User: The target is an archaeal polymerase nucleotidyl transferase domain-containing protein, possibly just one domain of it: MVRFSILFKNENLSKIIEFFLQNPSVELNQTELGRKLKMSKMTIIKWLSFLAKKEIINIKKMEVSNLCSLNKGKPLVKQLKILNNLMDVEELEDKFRDLSVNIQIYMYGSAARGEDVEDSDVDLLVVSDYLNSGGRAVSKKRPREVAGDRIISEIGELSKKIRREIKPVFFTSSEWINMEKNDKAFYERVEKDKIEILKLRWI

The starting binder is a nanobody, numbered sequentially rather than by an antibody scheme: EVQLVESGGGLVQAGGSLGLSCSASGLTFRFYEMGWYRQAPGKQREFVARINYFGNTDYADTVKGRFTISRDNAKNTVYLQMNSLKPEDTAVYYCSSRQGSAREYWGQGTLVTVSS

In silico complex, binder last:
Amino acid sequence: MVRFSILFKNENLSKIIEFFLQNPSVELNQTELGRKLKMSKMTIIKWLSFLAKKEIINIKKMEVSNLCSLNKGKPLVKQLKILNNLMDVEELEDKFRDLSVNIQIYMYGSAARGEDVEDSDVDLLVVSDYLNSGGRAVSKKRPREVAGDRIISEIGELSKKIRREIKPVFFTSSEWINMEKNDKAFYERVEKDKIEILKLRWI
Amino acid sequence: EVQLVESGGGLVQAGGSLGLSCSASGLTFRFYEMGWYRQAPGKQREFVARINYFGNTDYADTVKGRFTISRDNAKNTVYLQMNSLKPEDTAVYYCSSRQGSAREYWGQGTLVTVSS
Repeated sequence: MVRFSILFKNENLSKIIEFFLQNPSVELNQTELGRKLKMSKMTIIKWLSFLAKKEIINIKKMEVSNLCSLNKGKPLVKQLKILNNLMDVEELEDKFRDLSVNIQIYMYGSAARGEDVEDSDVDLLVVSDYLNSGGRAVSKKRPREVAGDRIISEIGELSKKIRREIKPVFFTSSEWINMEKNDKAFYERVEKDKIEILKLRWI
Repeated sequence: EVQLVESGGGLVQAGGSLGLSCSASGLTFRFYEMGWYRQAPGKQREFVARINYFGNTDYADTVKGRFTISRDNAKNTVYLQMNSLKPEDTAVYYCSSRQGSAREYWGQGTLVTVSS
């Protein structure tokens, strides 16, 4: 039986799971994994055997060593990757809670499908009516310009913190609705994939 | 309506310098990646430089170290400073703006001629 209390019951086990979720294309032997995670050979062998029995990782037998990799084909593992990706961007809700704007943020693309690899972008759809095009500089600091600067800054800081490229795209509500006509394929793919990160209503 | 208007093109001697600018209107500039492309007569349009909304830049190998892209979000303007110009830099230079694959706009271009 696979439950959260069993899968995350030990700090070293959790670190091994996290490593493979963050390195889904990596294939490495037990010695190399132990070196990277600073764990004893006994600890690595114990938890790799456990994870292989749960089908979270694959172990490929070689003549002199065993190669371990994430079992990307397993539906449960795909969901664990999505959960890991949501955790990467979770703090945006706290960062934007005090913004004086209405804003909706969704994750989409490979990260939202659990199909991302190490160098995949984390795609975000940002919808807010305070992002209207044609914003001219009427004053140096307007509320809409301040919010836009803050949104870009916080996403940029998060991207550095998680060491992943975050690619936001910005639309007003009407611009996003119009995308169904302007680029139907993109619109439908995003609407199919998207996962809500946050929805903030000002006042 | 989105409009991108390039300026600063002209004739310059090899080894010289030239600054291009591109003014954008009809879009929320700070949320767009801005770029410069060029097209020499009889050739395909090629990438020169881009700058994203975080300020990160990327350059074609043929211009690295000689060209610098920058942006001024308060003025809705992107710049291309071109130094150590060569005759092979002669082309029409186009400003671009994009957000995702579906929102891409182009300027009309400005001619840069580098004489030897």

How does it sit on the target?

Model: All structures and binding changes here are computed, not measured. In CDR1, the binder's Thr28 hydrogen-bonds to the backbone of the target's Asn132 and Ser133, Arg30 forms a salt bridge with Asp149, and Phe31 rests against Leu131, Gly148, Ile152 and Phe170. In CDR2, Tyr53 meets the target's Pro168, and Phe54 lies between that proline and a helix carrying Ile152, Ile155 and Gly156. In CDR3, Gln99 and Arg103 hydrogen-bond to the backbone of Phe170 on a target strand, while Ala102 touches Met179 and Asp183.

User: Call the best design so far the parent. Is the Arg103Ile variant an improvement over it?

Model: No, it's predicted to be a step backward. Besides its backbone bond, the binder's Arg103 lies against the target's Phe171 and pairs with Glu175. Isoleucine is shorter and uncharged, so losing that salt bridge may matter, but the variant has no reliable pose to check.

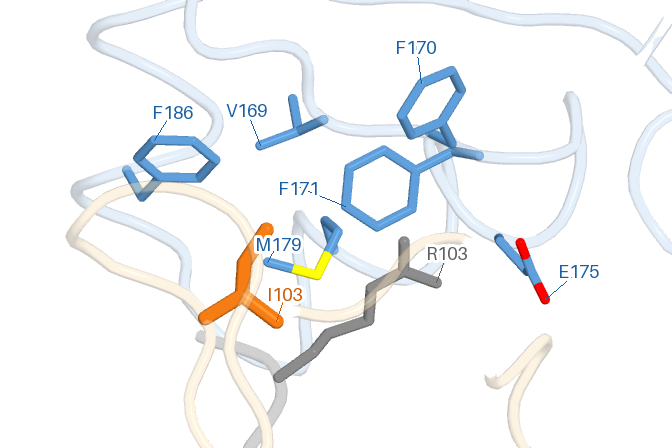
Arg103Ile near the target's Phe170, Phe171 and Glu175, with the old side chain gray, the new one orange and target residues blue. The close-ups each come from a single predicted structure, whose polar contacts are dashed; a bond that most other predictions lack is treated as absent in the text.

User: What does Arg30Lys/Ser101Pro do to affinity?

Model: It raises predicted affinity, and this becomes the parent. Like arginine, Lys30 pairs with the target's Asp149 and leans on Ile152. In CDR3, Ser101 only grazes the target's Asp183 and Phe186, whereas Pro101 settles against Phe186. Proline suits an aromatic neighbor and may stiffen the loop, though the two swaps can't be separated here.

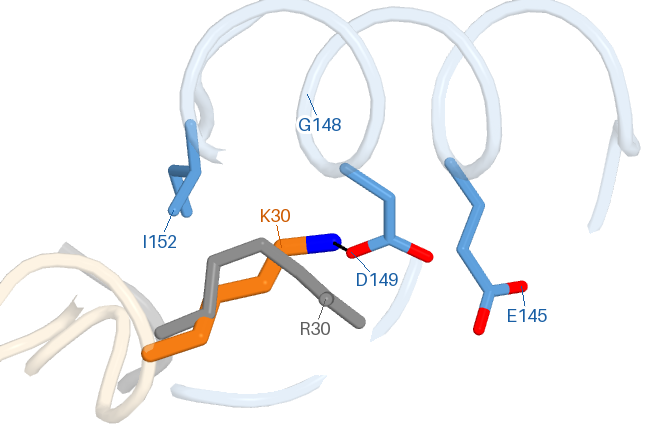
Arg30Lys beside the target's Asp149 and Ile152.

User: Is Arg103Tyr harmful or helpful to the complex?

Model: Harmful, by prediction. Tyrosine keeps contact with the target's Phe171 and adds Met179, but gives up the Phe170 backbone bond and the Glu175 salt bridge. The extra packing apparently doesn't repay those polar losses.

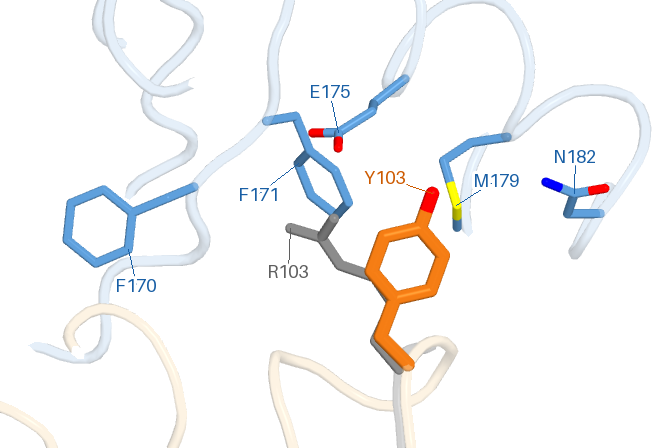
Arg103Tyr among the target's Phe171, Glu175 and Met179.

User: Would Phe31Arg/Phe54Asn/Gly100Tyr be worth keeping?

Model: No, modelled binding declines steeply, and no dependable pose emerges. The binder's two phenylalanines cover the greasy surface around the target's Ile152, which charged or polar replacements probably suit poorly. Tyrosine also adds bulk in CDR3, where Gly100 just brushes the target's Val169. Any of the three could contribute.

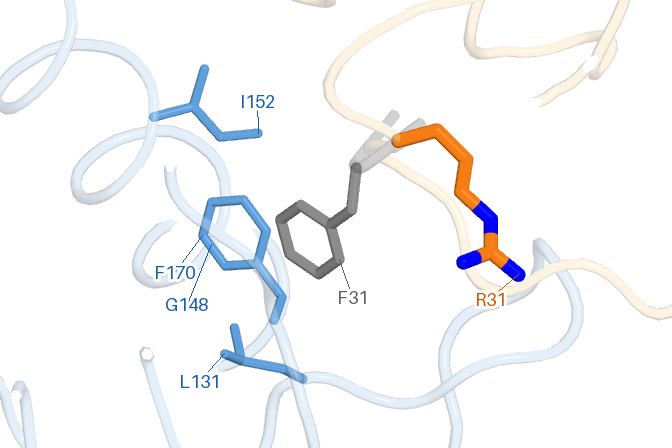
Phe31Arg laid onto the earlier design's pose, near the target's Leu131, Ile152 and Phe170.

User: Is binding impaired by Phe54Val/Gln99Arg/Gly100Arg?

Model: Yes, it's predicted to be badly impaired, with the binder's placement uncertain. Valine is hydrophobic but perhaps too small to span the target's helix and Pro168 as Phe54 does. Two long, charged arginines may also crowd the strand where Gln99 contacts the target's Val169 and Phe170.

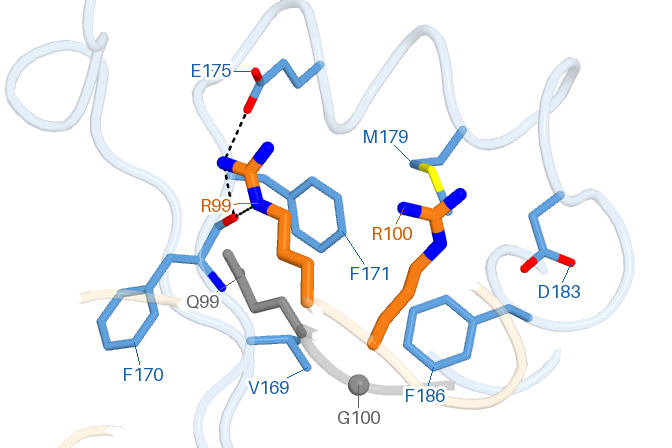
Gln99Arg and Gly100Arg near the target's Val169, Phe170 and Phe171.

User: Would Thr28His/Phe54Pro/Arg103Met bind any differently from the parent?

Model: Yes, it's expected to bind far more weakly, and its pose is unresolved. All three loops lose a contact residue: Thr28 at the target's Asn132 and Ser133, Phe54 at the hydrophobic patch, and Arg103 at Glu175. Proline covers less surface than phenylalanine and methionine can't form a salt bridge, but the blame can't be apportioned.

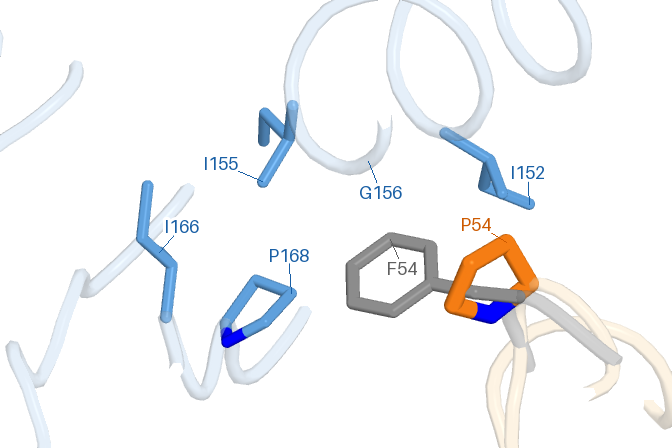
Phe54Pro laid onto the earlier design's pose, by the target's Ile152, Ile155 and Pro168.

User: Does Leu27Asn/Met34His/Tyr53Met improve on the parent?

Model: Yes, it's a predicted improvement, and all three swaps carry forward. Tyr53 touches the target's Pro168 and hydrogen-bonds to its backbone. Met53 drops that bond but nestles against Ile152, Pro168 and Phe170, plausibly because a flexible, nonpolar chain fits between them. Elsewhere in the binder, Asn27 loses Leu27's backbone bond to the target's Gly134, and position 34 makes no lasting contact either way. Met53 is the likeliest contributor, though it isn't isolated.

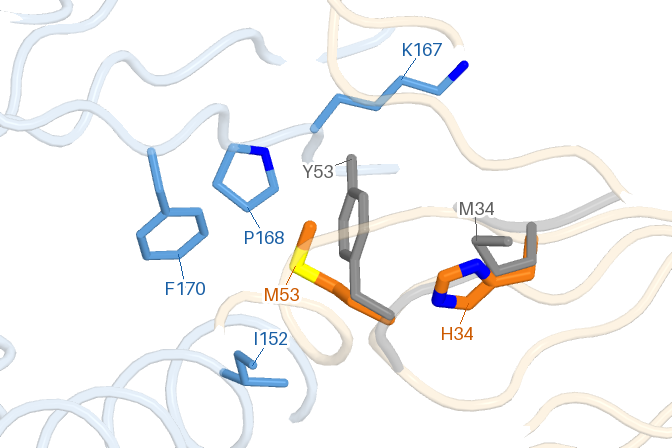
Tyr53Met and Met34His, with the target's Ile152, Pro168 and Phe170.

User: How does Asn27Leu/Asn52Asp/Pro101Ser/Arg103Pro affect affinity?

Model: It reduces computed affinity. Pro103 merely skims the target's Asp183, abandoning arginine's contacts with Phe170, Phe171 and Glu175, and the binder's Ala102 loses Met179. Those look like the main costs, since Ser101 still meets the target's Phe186, Leu27 hardly reaches the target, and position 52 has no regular contact before or after.

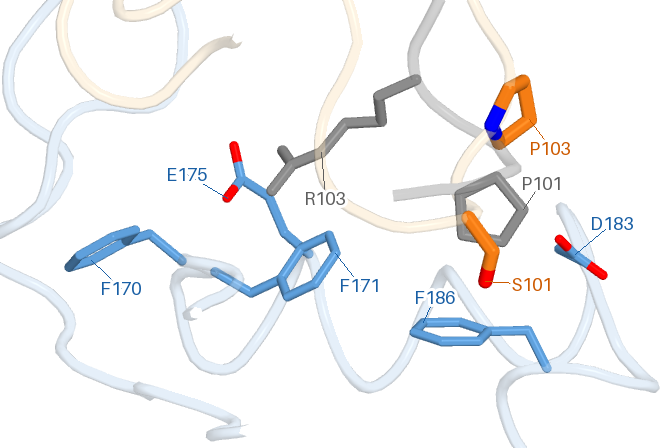
Arg103Pro and Pro101Ser near the target's Phe171, Glu175, Asp183 and Phe186.

User: Does Arg103Asn help or harm the complex?

Model: The prediction is severe harm. Asn103 holds no lasting contact with the target, and the binder shifts position. Asparagine can hydrogen-bond, but it seemingly lacks the reach and charge to replace arginine at the target's Phe170, Phe171 and Glu175.

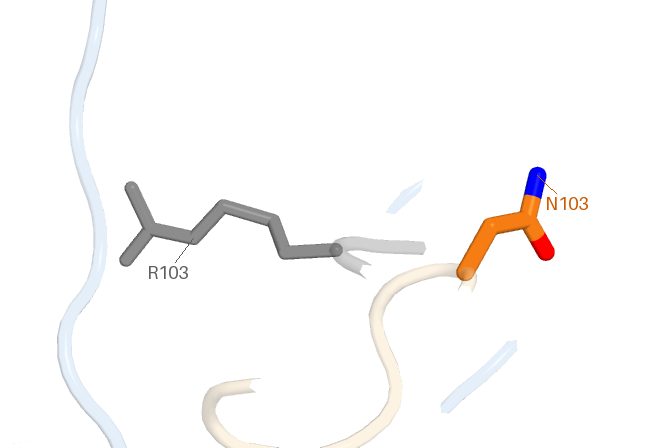
Arg103Asn with the old binder laid onto the new pose, and no target residue close enough to draw.

User: If Lys30Arg/Phe54Arg/Pro101Leu were adopted, would it be worth keeping?

Model: No, predicted binding falls sharply, with no trustworthy pose. In this parent, Lys30 pairs with the target's Asp149, touches Gly148 and Ile152, and bonds to Glu145's backbone, while Pro101 meets Phe186. Arginine at 30 already pairs with Asp149 in the starting design, so I suspect Arg54 more, as it puts a charge on the hydrophobic patch. Leu101 could matter too.

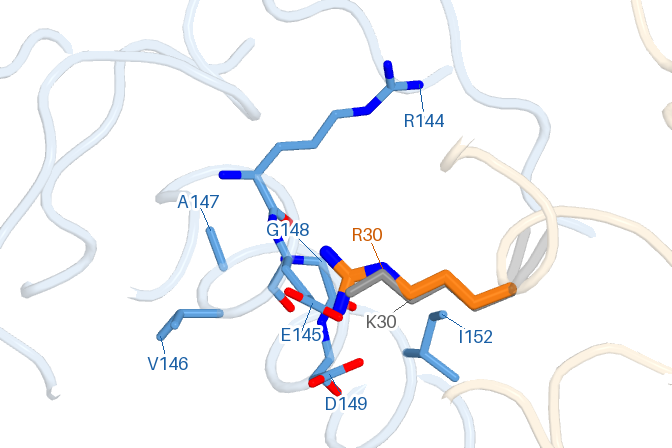
Lys30Arg laid onto the earlier design's pose, near the target's Glu145, Asp149 and Ile152.

User: Does Lys30Arg/Met53Tyr/Arg103Pro impair binding?

Model: Yes, modelled binding is impaired, and the pose moves. Arg30 keeps the salt bridge with the target's Asp149 but now leans on Val146. Tyr53 bonds to Asp149 and retains Ile152, losing Pro168 and Phe170. Pro103 lies against the target's Met179, Asp183 and Phe186, while Ala102 loses Met179. The new contacts apparently can't make up for a looser hold on the target's strand.

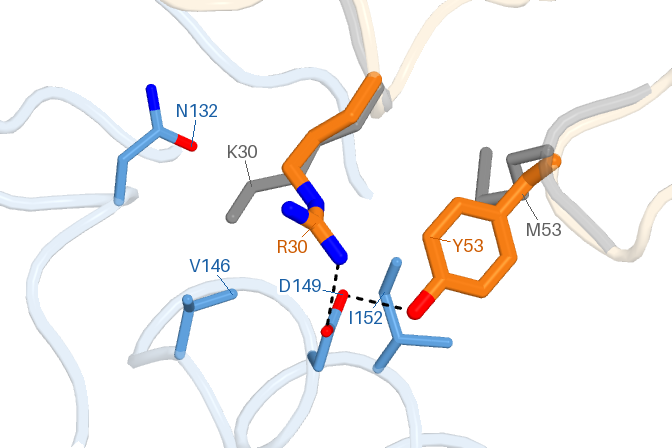
Lys30Arg and Met53Tyr with the old binder laid onto the new pose, near the target's Val146, Asp149 and Ile152.

User: Would Ala102Lys/Arg103Val/Glu104Arg/Tyr105Trp change how the binder binds?

Model: Yes, it's predicted to bind more strongly, and it becomes the parent. Val103 makes none of arginine's contacts, but the binder's Gln99 trades its packing on the target's Val169 and Phe170 for Phe171 and a hydrogen bond to Glu175. Glutamine thus appears to take over arginine's job. Lys102 only brushes the target's Asn182 and Asp183, where alanine rests on Met179 and Asp183, and binder positions 104 and 105 stay off the interface. The contacts don't fully explain the gain, and no single swap can claim it.

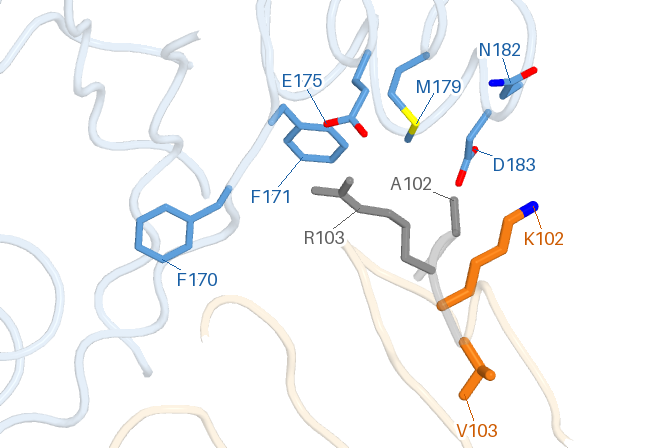
Ala102Lys and Arg103Val near the target's Phe171, Glu175, Asn182 and Asp183.

User: Is Met53Phe an improvement?

Model: No, the prediction makes it a step backward. Phenylalanine keeps the target's Pro168 and Phe170 but loses Ile152. A rigid ring probably can't bend to meet all three as methionine does, so hydrophobicity alone seems insufficient.

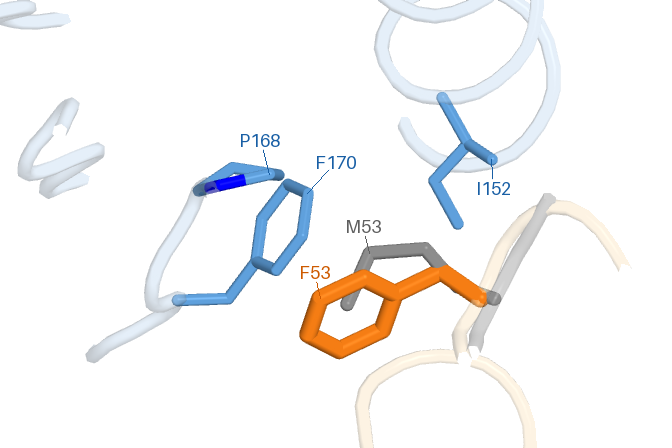
Met53Phe among the target's Ile152, Pro168 and Phe170.

User: What happens to affinity with Phe31Ile/Gln99Val/Gly100Lys?

Model: Predicted affinity drops greatly, and there is no convincing pose. Isoleucine lacks the broad ring that Phe31 sets against the target's Leu131, Asn132, Gly148, Ile152 and Phe170. Valine's side chain can't hydrogen-bond to Glu175 as Gln99 does, and Lys100 adds bulk beside the target's strand. Each is a plausible cause.

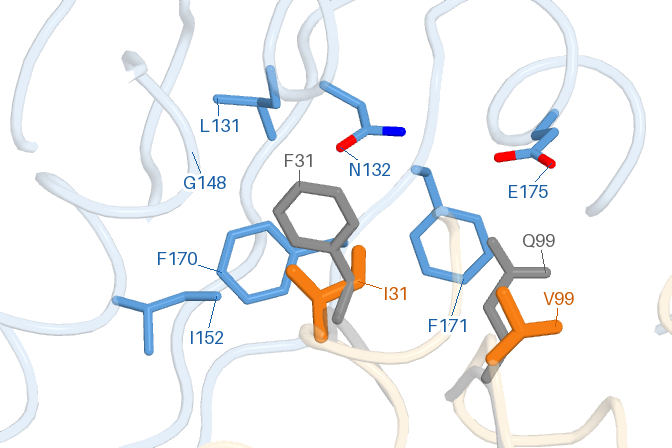
Phe31Ile and Gln99Val laid onto the earlier design's pose, near the target's Leu131, Ile152, Phe170 and Glu175.

User: Is Pro101Ser helpful or harmful?

Model: Neither; it's computed to be roughly neutral, so proline stays. Serine keeps the contact with the target's Phe186 and adds a hydrogen bond to Asp183, which the binder's Lys102 now also rests against. Those gains may offset the loss of rigidity, and proline doesn't look essential in this parent.

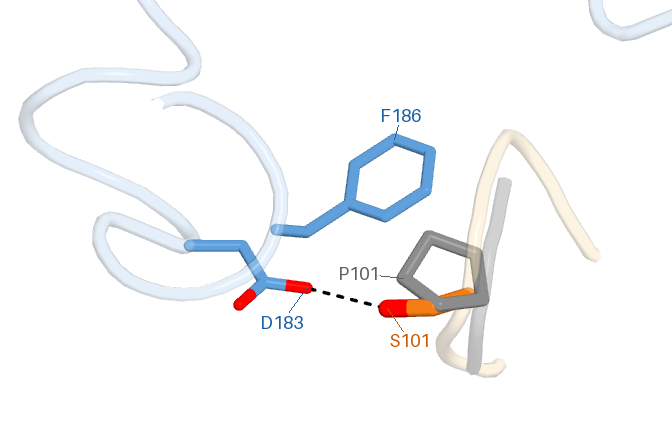
Pro101Ser beside the target's Asp183 and Phe186.

User: Would Phe31Tyr be worth adopting?

Model: Yes, predicted binding improves, and the swap is kept. Tyrosine preserves the ring's contacts with the target's Leu131, Gly148, Ile152 and Phe170, dropping only Asn132. Its hydroxyl has no evident partner, so the contacts leave the gain unexplained.

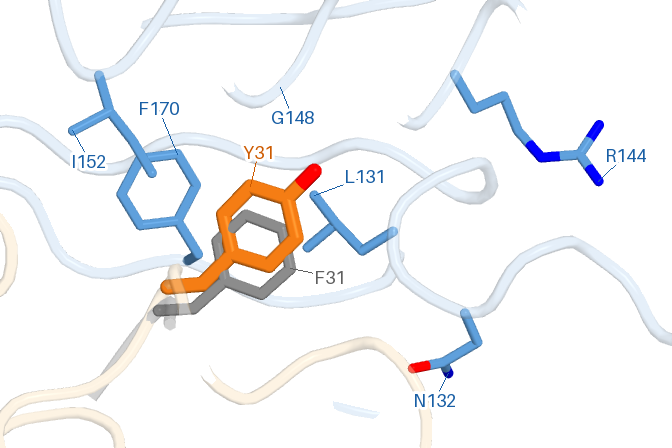
Phe31Tyr among the target's Leu131, Gly148, Ile152 and Phe170.

User: Which design is best overall?

Model: That Phe31Tyr variant, which has a confidently modelled interface and is predicted to bind far better than the start. It carries Leu27Asn/Arg30Lys/Phe31Tyr/Met34His/Tyr53Met/Ser101Pro/Ala102Lys/Arg103Val/Glu104Arg/Tyr105Trp, giving this sequence: EVQLVESGGGLVQAGGSLGLSCSASGNTFKYYEHGWYRQAPGKQREFVARINMFGNTDYADTVKGRFTISRDNAKNTVYLQMNSLKPEDTAVYYCSSRQGPKVRWWGQGTLVTVSS

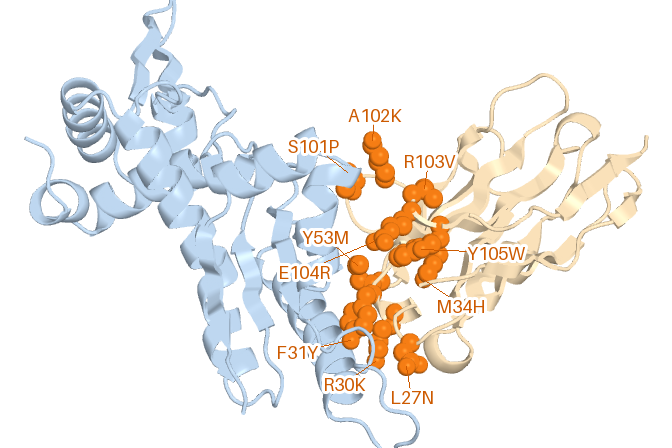
The whole final complex, with the target pale blue, the binder pale orange and side chains that differ from the start as orange spheres.

User: So what does this target want from a binder?

Model: The predictions favor covering the hydrophobic patch around the target's Ile152, Pro168 and Phe170. On the binder, that means an aromatic at 31, preferably tyrosine, flexible methionine at 53, and phenylalanine at 54.

Around that core, they favor positive charges facing the target's acids: Lys30 at Asp149 and Lys102, which forms a salt bridge with Asp183 in the final design. The binder's Thr28 rests on Asn132, and either proline or serine at 101 suits Phe186. The target's Phe170 backbone, Phe171 and Glu175 seem to want a long polar side chain, supplied first by Arg103 and later by Gln99.

Avoid removing Arg103 with nothing to take over those contacts, or putting a rigid ring at 53. Be wary, too, of smaller or charged residues at 31 and 54, and of replacing Gln99 or Gly100. Every such variant is predicted to fare far worse, although each carries several swaps, so the individual costs remain uncertain.